Interviewer: What is the target, and where does the binder sit?

Designer: It is a Nocardioides protein containing a limonene-1,2-epoxide hydrolase domain. The site is a largely hydrophobic surface of helices, strands and loops, with several charged residues. All structures and binding outcomes here are computed, and none has been checked by experiment.

Interviewer: The target sequence is: MTNVEVVEDFFAALAIADVPTGSALLAPEIEWLNTGLPTVRGRRVFGILKALPKLAFDFDFVMHEIDEDGETVRTQRTDVLRWGPLSSSFHVAGDFVVRDGKIHRWDDRYKMGEVISGFFKRVDGS

The starting design, a 65-residue minibinder, is: MTRRDLLRLQALALVEAIQSVFYFVDREVPEDEDPGDTADAVVDHFRRSYRRALRDYIAEFERRQ

Predicted structure:
Amino acid sequence: MTNVEVVEDFFAALAIADVPTGSALLAPEIEWLNTGLPTVRGRRVFGILKALPKLAFDFDFVMHEIDEDGETVRTQRTDVLRWGPLSSSFHVAGDFVVRDGKIHRWDDRYKMGEVISGFFKRVDGS
Amino acid sequence: MTRRDLLRLQALALVEAIQSVFYFVDREVPEDEDPGDTADAVVDHFRRSYRRALRDYIAEFERRQ
Repeated sequence: MTNVEVVEDFFAALAIADVPTGSALLAPEIEWLNTGLPTVRGRRVFGILKALPKLAFDFDFVMHEIDEDGETVRTQRTDVLRWGPLSSSFHVAGDFVVRDGKIHRWDDRYKMGEVISGFFKRVDGS
Repeated sequence: MTRRDLLRLQALALVEAIQSVFYFVDREVPEDEDPGDTADAVVDHFRRSYRRALRDYIAEFERRQ
């Protein structure tokens, strides 16, 4: 399985809330970076992924670009958070370090203001 | 309060809840406990608090009419 396929399978699992399948693609020492939030590592990452679906939001994405450069996989995406009748679409530039079929680093860069404002850009019936 | 105002409050509550999970899991997990239990507790707290806060906001807004 190529490094690109590992990342693609990871996001496909998250988009259907298949946390066990997605978590199996992460290295035990996984580092998860989000712009403006604390970096979390290892078992803390698995704990967050297990708990987040209980907030009852859906995650989806559109992969615009994905390529690899050695162990690094670079993505350009539109991510979507849906919460009942609400949704926000926002741009994410995500870089991953992949070794031996596992993700060791997950670095998503995005603007929190875009996430928030996305919930107000297009709500039919507003 | 408009429907848009209510949706704005719900969206902010979701974003705050997600961010808080990261902050508490980073700082508040006892060494001998599962971070998943901490994350679950944070999620449950925000689910309860969000519903209460929204109800209180609407009531206060209506009193000022």

Each trial mutates the incumbent, the best binder so far. Binder Leu12, in the first helix, touches target Ile116. What affinity change is expected for L12I?

Designer: None to speak of. Isoleucine keeps that contact, probably because it offers similar hydrophobic bulk.

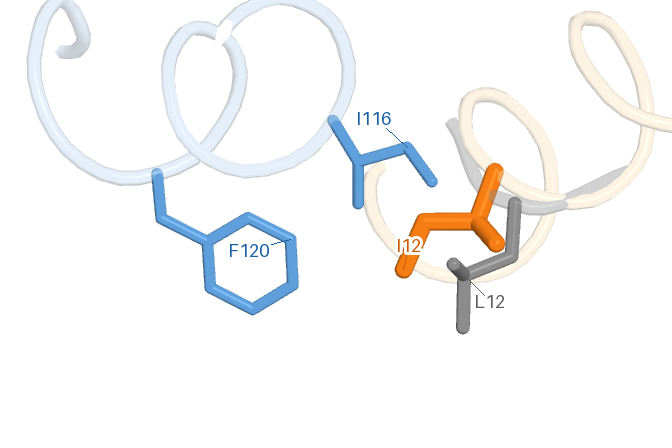
L12I beside target Ile116 and Phe120, with the old side chain gray, the new one orange and target residues blue. These views use one predicted model apiece and draw its polar contacts as dashes; the description keeps to bonds found in a majority of the models.

Interviewer: Binder Ile18 rests against target Leu52 and Phe57, while Arg47, in the binder's second helix, grazes target Lys54. How does I18Y+R47K alter the interaction?

Designer: It is predicted to stay unaltered. Tyr18 meets target Leu52 and Leu55, and Lys47 hydrogen-bonds to the Lys54 backbone. Gains and losses elsewhere may cancel.

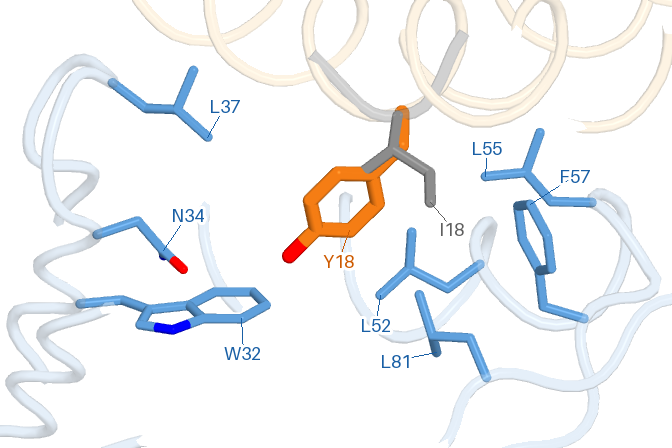
I18Y with target Leu52, Leu55 and Phe57.

Interviewer: Binder Phe22 nestles among target Trp32, Asn34, Leu37, Val40 and Ile48. Suppose F22M were present. Would this be a poorer binder?

Designer: Yes, a predicted poorer one. The complex cannot be placed reliably, so new contacts are unknown. Flexible methionine probably fills this pocket less well than a rigid ring.

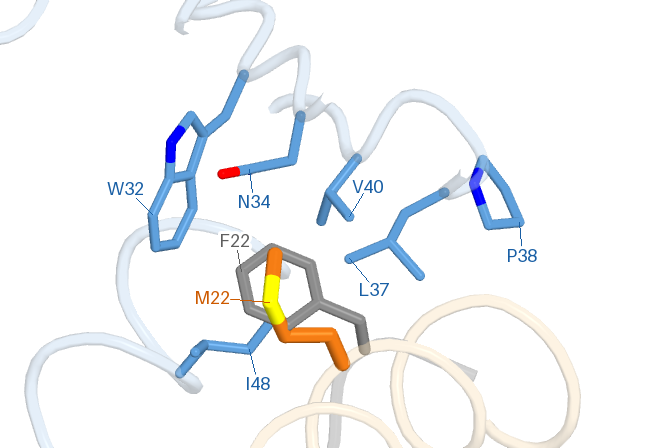
F22M with target Trp32, Asn34, Leu37, Val40 and Ile48.

Interviewer: The backbone of Glu33, in the binder's loop, hydrogen-bonds to target Arg43. Binder Val43 lies against target Ala51, Lys54 and Leu55. Is E33R+V43L better or worse than the incumbent?

Designer: Worse, by prediction, with no trustworthy bound arrangement. Leucine might crowd the helix, or arginine might repel target Arg43; this trial cannot separate them.

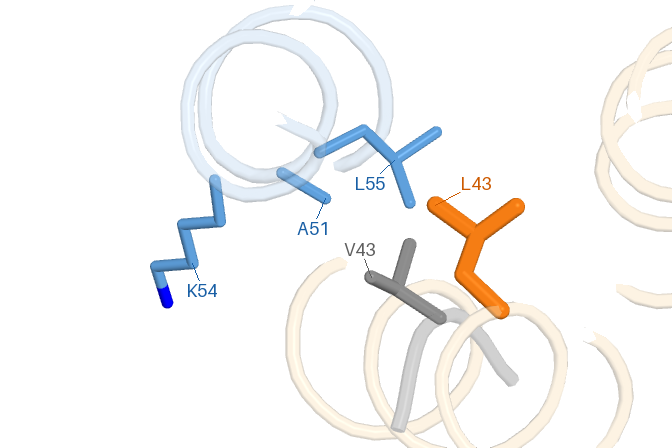
V43L with target Ala51, Lys54 and Leu55.

Interviewer: With E33Q, at that same backbone link to target Arg43, does the binder become less sticky?

Designer: No, it is modelled as equally sticky. The bond survives, presumably because it needs no side-chain charge.

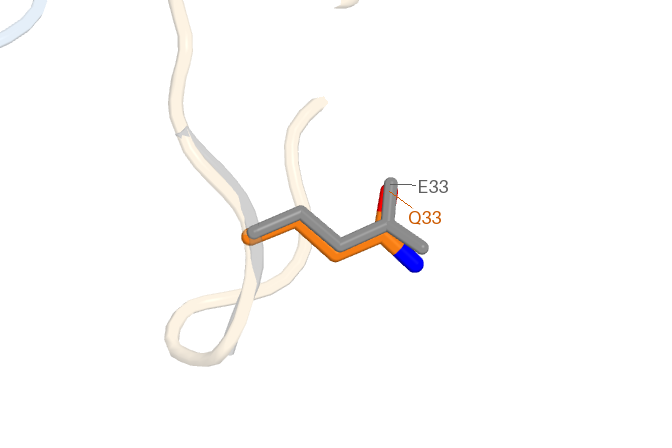
E33Q, with no target residue near enough to draw.

Interviewer: Binder Arg47 only brushes target Lys54. What affinity change is expected for R47L?

Designer: Essentially none. Leucine reaches target Leu55, but that hydrophobic contact apparently adds little.

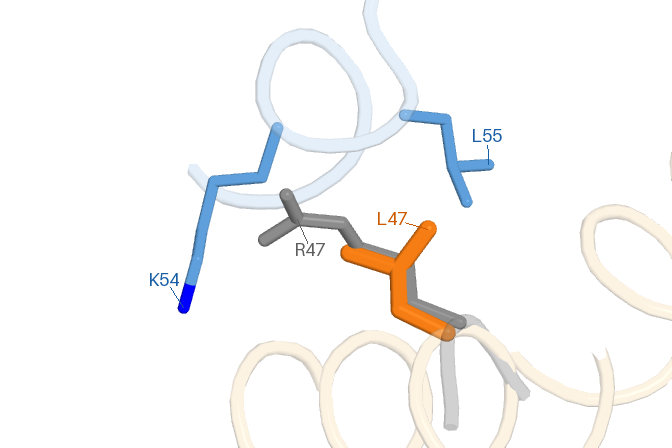
R47L with target Lys54 and Leu55.

Interviewer: Binder Val25, late in the first helix, touches target Arg44 and Ile48, and its backbone hydrogen-bonds to Arg44. How does V25F alter the interaction?

Designer: The predicted interaction is greatly enhanced, making this the incumbent. Phenylalanine keeps those contacts and adds target Val40. The binder's Val29 gains a backbone bond to Arg44, and its Leu7 shifts from target Leu86 to Val123. The gain may reflect this wider resettling rather than the ring's own contacts.

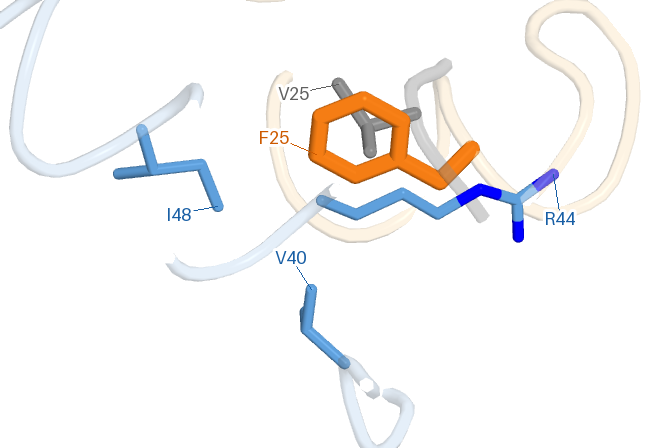
V25F with target Val40, Arg44 and Ile48.

Interviewer: Binder Arg8, early in the first helix, leans on target Phe120 and forms a salt bridge with Asp124. Would R8K make a poorer binder?

Designer: No, a better one in the prediction, and it is carried forward. Lysine keeps both contacts and adds target Val123, while binder Leu7 regains target Leu86. The slimmer side chain may fit more closely while retaining the charge.

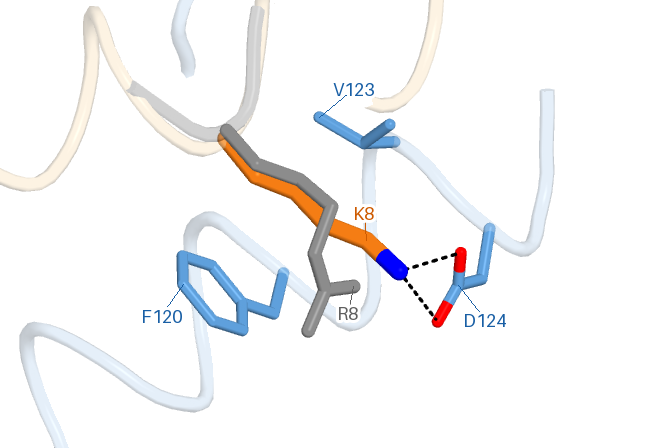
R8K with target Phe120, Val123 and Asp124.

Interviewer: Binder Gly36, near the start of the second helix, scarcely reaches target Lys50. Does G36D bind better or worse?

Designer: Neither; predicted binding looks about equal. Aspartate makes a salt bridge with Lys50, but exposed charge pairs often gain little over contact with water.

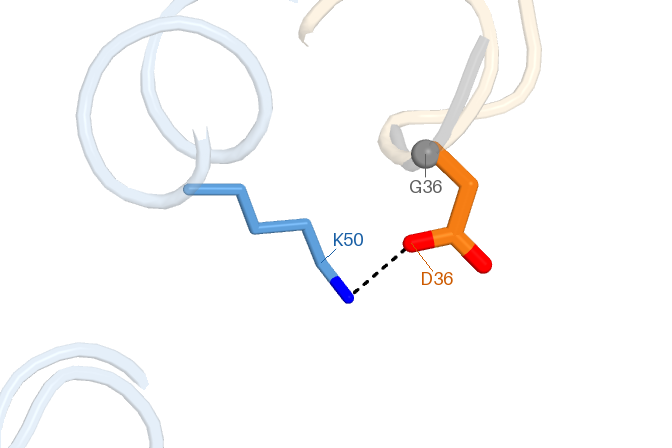
G36D with target Lys50.

Interviewer: Binder Gln19, midway along the first helix, contacts target Leu37 and Met112, and binder Gly36 again skims target Lys50. Is Q19K+G36D less sticky?

Designer: No, equally sticky as computed. Asp36 pairs with Lys50, and Lys19 keeps glutamine's partners, probably through its hydrocarbon stem.

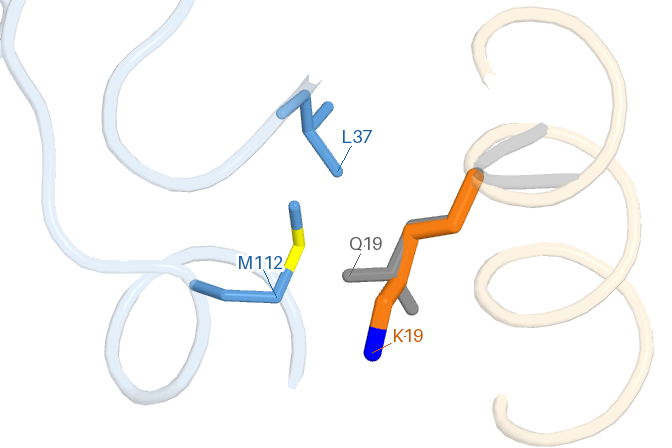
Q19K with target Leu37 and Met112.

Interviewer: Binder Arg4, near the amino terminus, touches target Val123. What affinity change is expected for R4Q?

Designer: Nothing appreciable. Glutamine exchanges that contact for a hydrogen bond to target Asp124, seemingly an even trade.

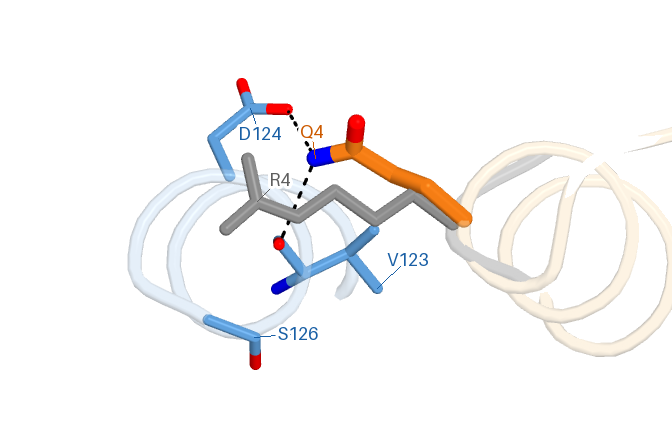
R4Q with target Val123, Asp124 and Ser126.

Interviewer: Binder Tyr23 covers target Leu37 and Pro38 and hydrogen-bonds to the backbone of target Gly36. How does Y23S alter the interaction?

Designer: The prediction leaves it about the same. Serine retains only a glancing touch on Pro38, so tyrosine's contacts seem dispensable.

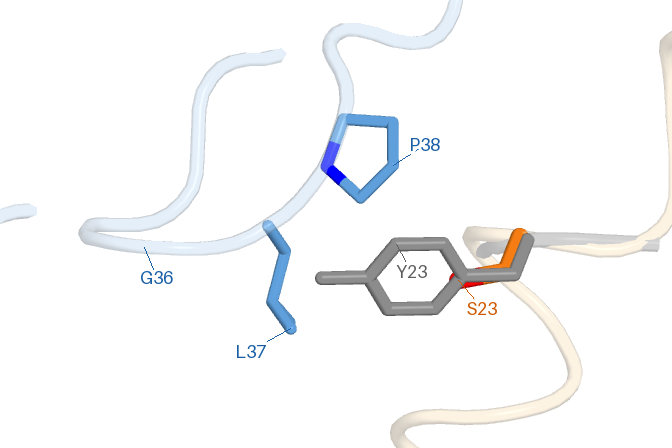
Y23S with target Gly36, Leu37 and Pro38.

Interviewer: Binder Glu33 still has its backbone bond to target Arg43. Would E33R alone make a poorer binder?

Designer: No, it is predicted to be about as good, and the bond persists. That casts suspicion on V43L in the earlier pair, although the incumbent has since changed.

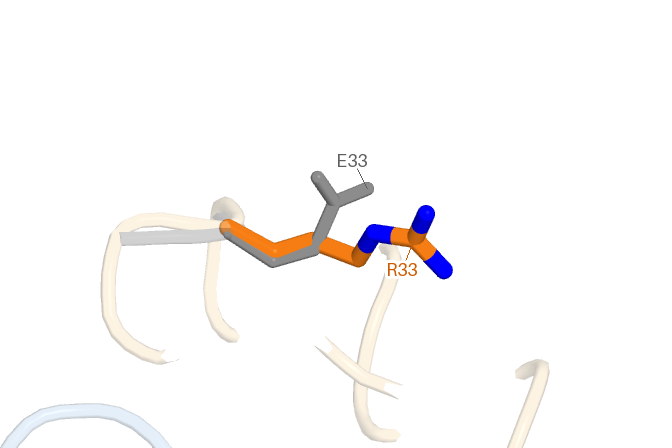
E33R, with no target residue within drawing range.

Interviewer: Binder Gln19 touches target Leu37 and Met112, and the backbone of Val29, in the binder's loop, bonds to target Arg44. Is Q19P+V29I better or worse?

Designer: Its predicted binding is worse. Ile29 keeps the bond, but Pro19 loses Met112 and hardly meets Leu37, and contacts shift along the first helix. Proline disrupts helices, making it the likelier cause, though neither mutation is tested alone.

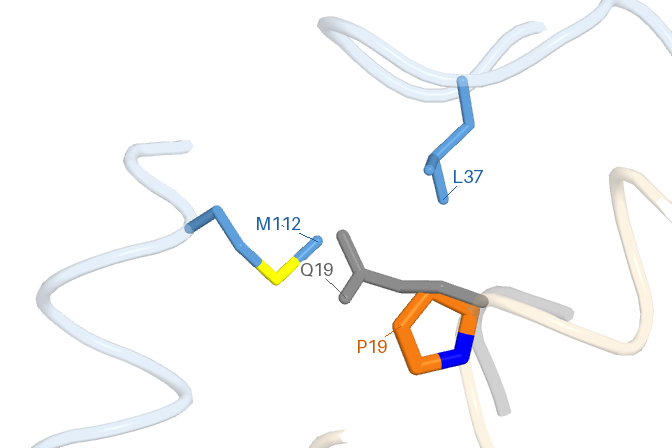
Q19P with target Leu37 and Met112.

Interviewer: Binder Leu14, in the first helix, sits among target Phe57, Trp83, Leu86 and Phe119. Does L14M make it less sticky?

Designer: No, modelled stickiness is unchanged. Methionine keeps the aromatic partners while binder Ala11 takes over Leu86, so this patch seems to accept either hydrophobic chain.

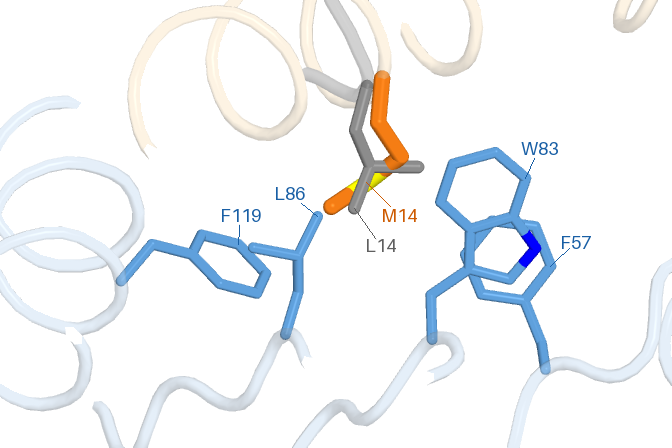
L14M with target Phe57, Trp83, Leu86 and Phe119.

Interviewer: Binder Phe25 contacts target Val40, Arg44 and Ile48, with a backbone bond to Arg44, while binder Glu33 has its own to target Arg43. What affinity change is expected for F25V+E33T?

Designer: An increase, so this becomes the incumbent. Both backbone bonds remain. Val25 gives up Val40, while binder Asp26 picks up target Pro38 and binder Val29 settles against Arg44. Threonine may suit the loop's shape, but neither mutation can take sole credit, and the contacts don't explain the gain. Evidently the ring at 25 is unnecessary in this setting.

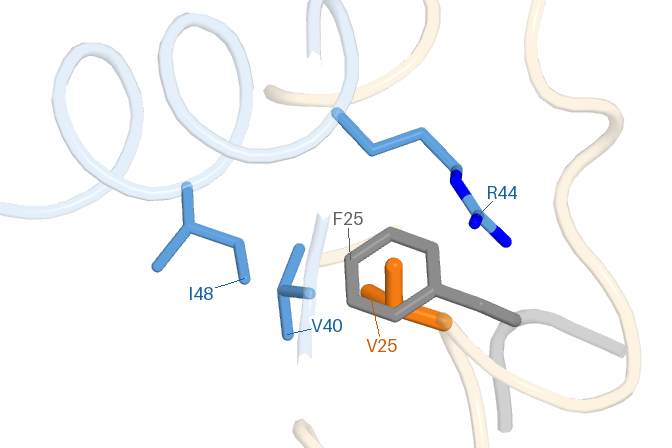
F25V with target Val40, Arg44 and Ile48.

Interviewer: Binder Gln19 meets target Leu37 and Met112, and binder Arg47 now rests on target Leu55. How does Q19V+R47W alter the interaction?

Designer: The computed interaction is essentially unaltered. Val19 loses Met112, while Trp47 keeps Leu55 and adds target Trp83. These may offset each other, or both may matter little.

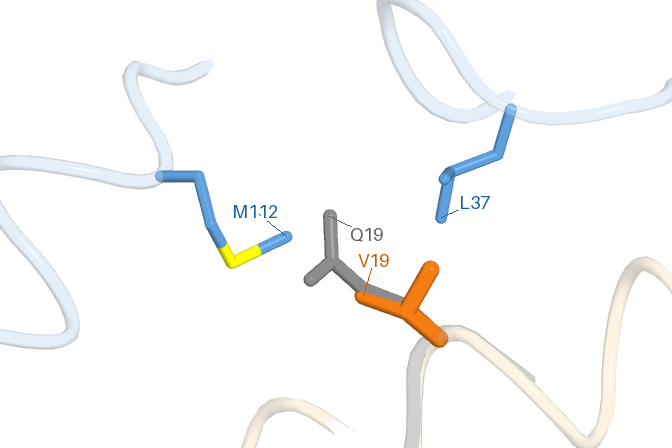
Q19V with target Leu37 and Met112.

Interviewer: Binder Glu31, in the loop, lies against target Arg44 and forms a salt bridge with it. Would E31D make a poorer binder?

Designer: No, about as good as before, by prediction. The shorter aspartate still touches Arg44 but loses the bridge, suggesting that the pairing contributes little.

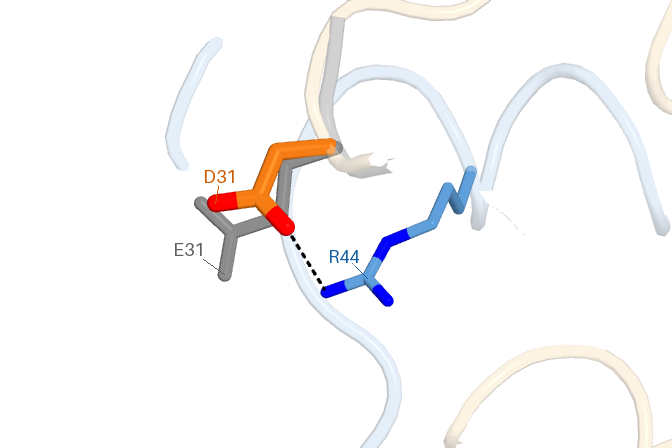
E31D with target Arg44.

Interviewer: Which design is best overall?

Designer: The one carrying R8K+E33T, with position 25 back to valine. It has a confidently modelled interface and is predicted to bind far better than the start.

Its sequence is: MTRRDLLKLQALALVEAIQSVFYFVDREVPEDTDPGDTADAVVDHFRRSYRRALRDYIAEFERRQ

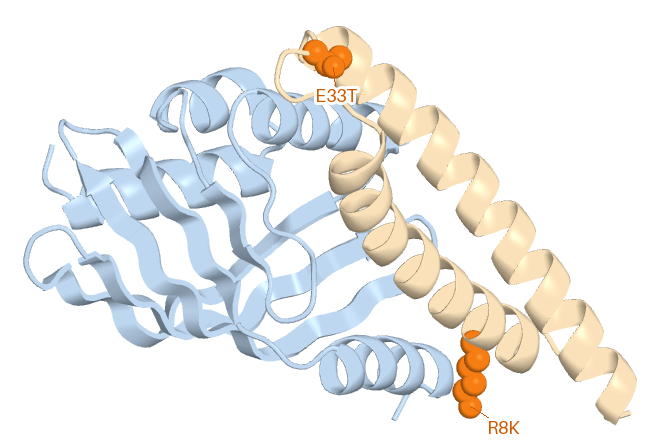
The final complex, with the target pale blue, the binder pale orange and the R8K and E33T side chains as orange spheres.

Interviewer: What does this target want from a binder?

Designer: The predictions favor a hydrophobic face along the first helix. Binder Leu7, Ala11, Leu14, Val15 and Ile18 cover the target surface around Phe57, Trp83, Leu86, Phe119 and Phe120, with methionine also accepted at 14. Binder position 22 prefers phenylalanine to methionine in the pocket by target Trp32. At position 8, lysine is favored over arginine beside target Val123 and Asp124.

Binder positions 25, 29 and 33 hold target Arg43 and Arg44 through backbone bonds, and the best combination has valine at 25 with threonine at 33. On the second helix, binder Val43 and Phe46 meet target Leu55. Binder positions 4, 12, 23, 31, 36 and 47 tolerate the mutations tried, and an added salt bridge to target Lys50 brings no predicted gain. Avoid methionine at 22 and, more tentatively, proline at 19 and leucine at 43.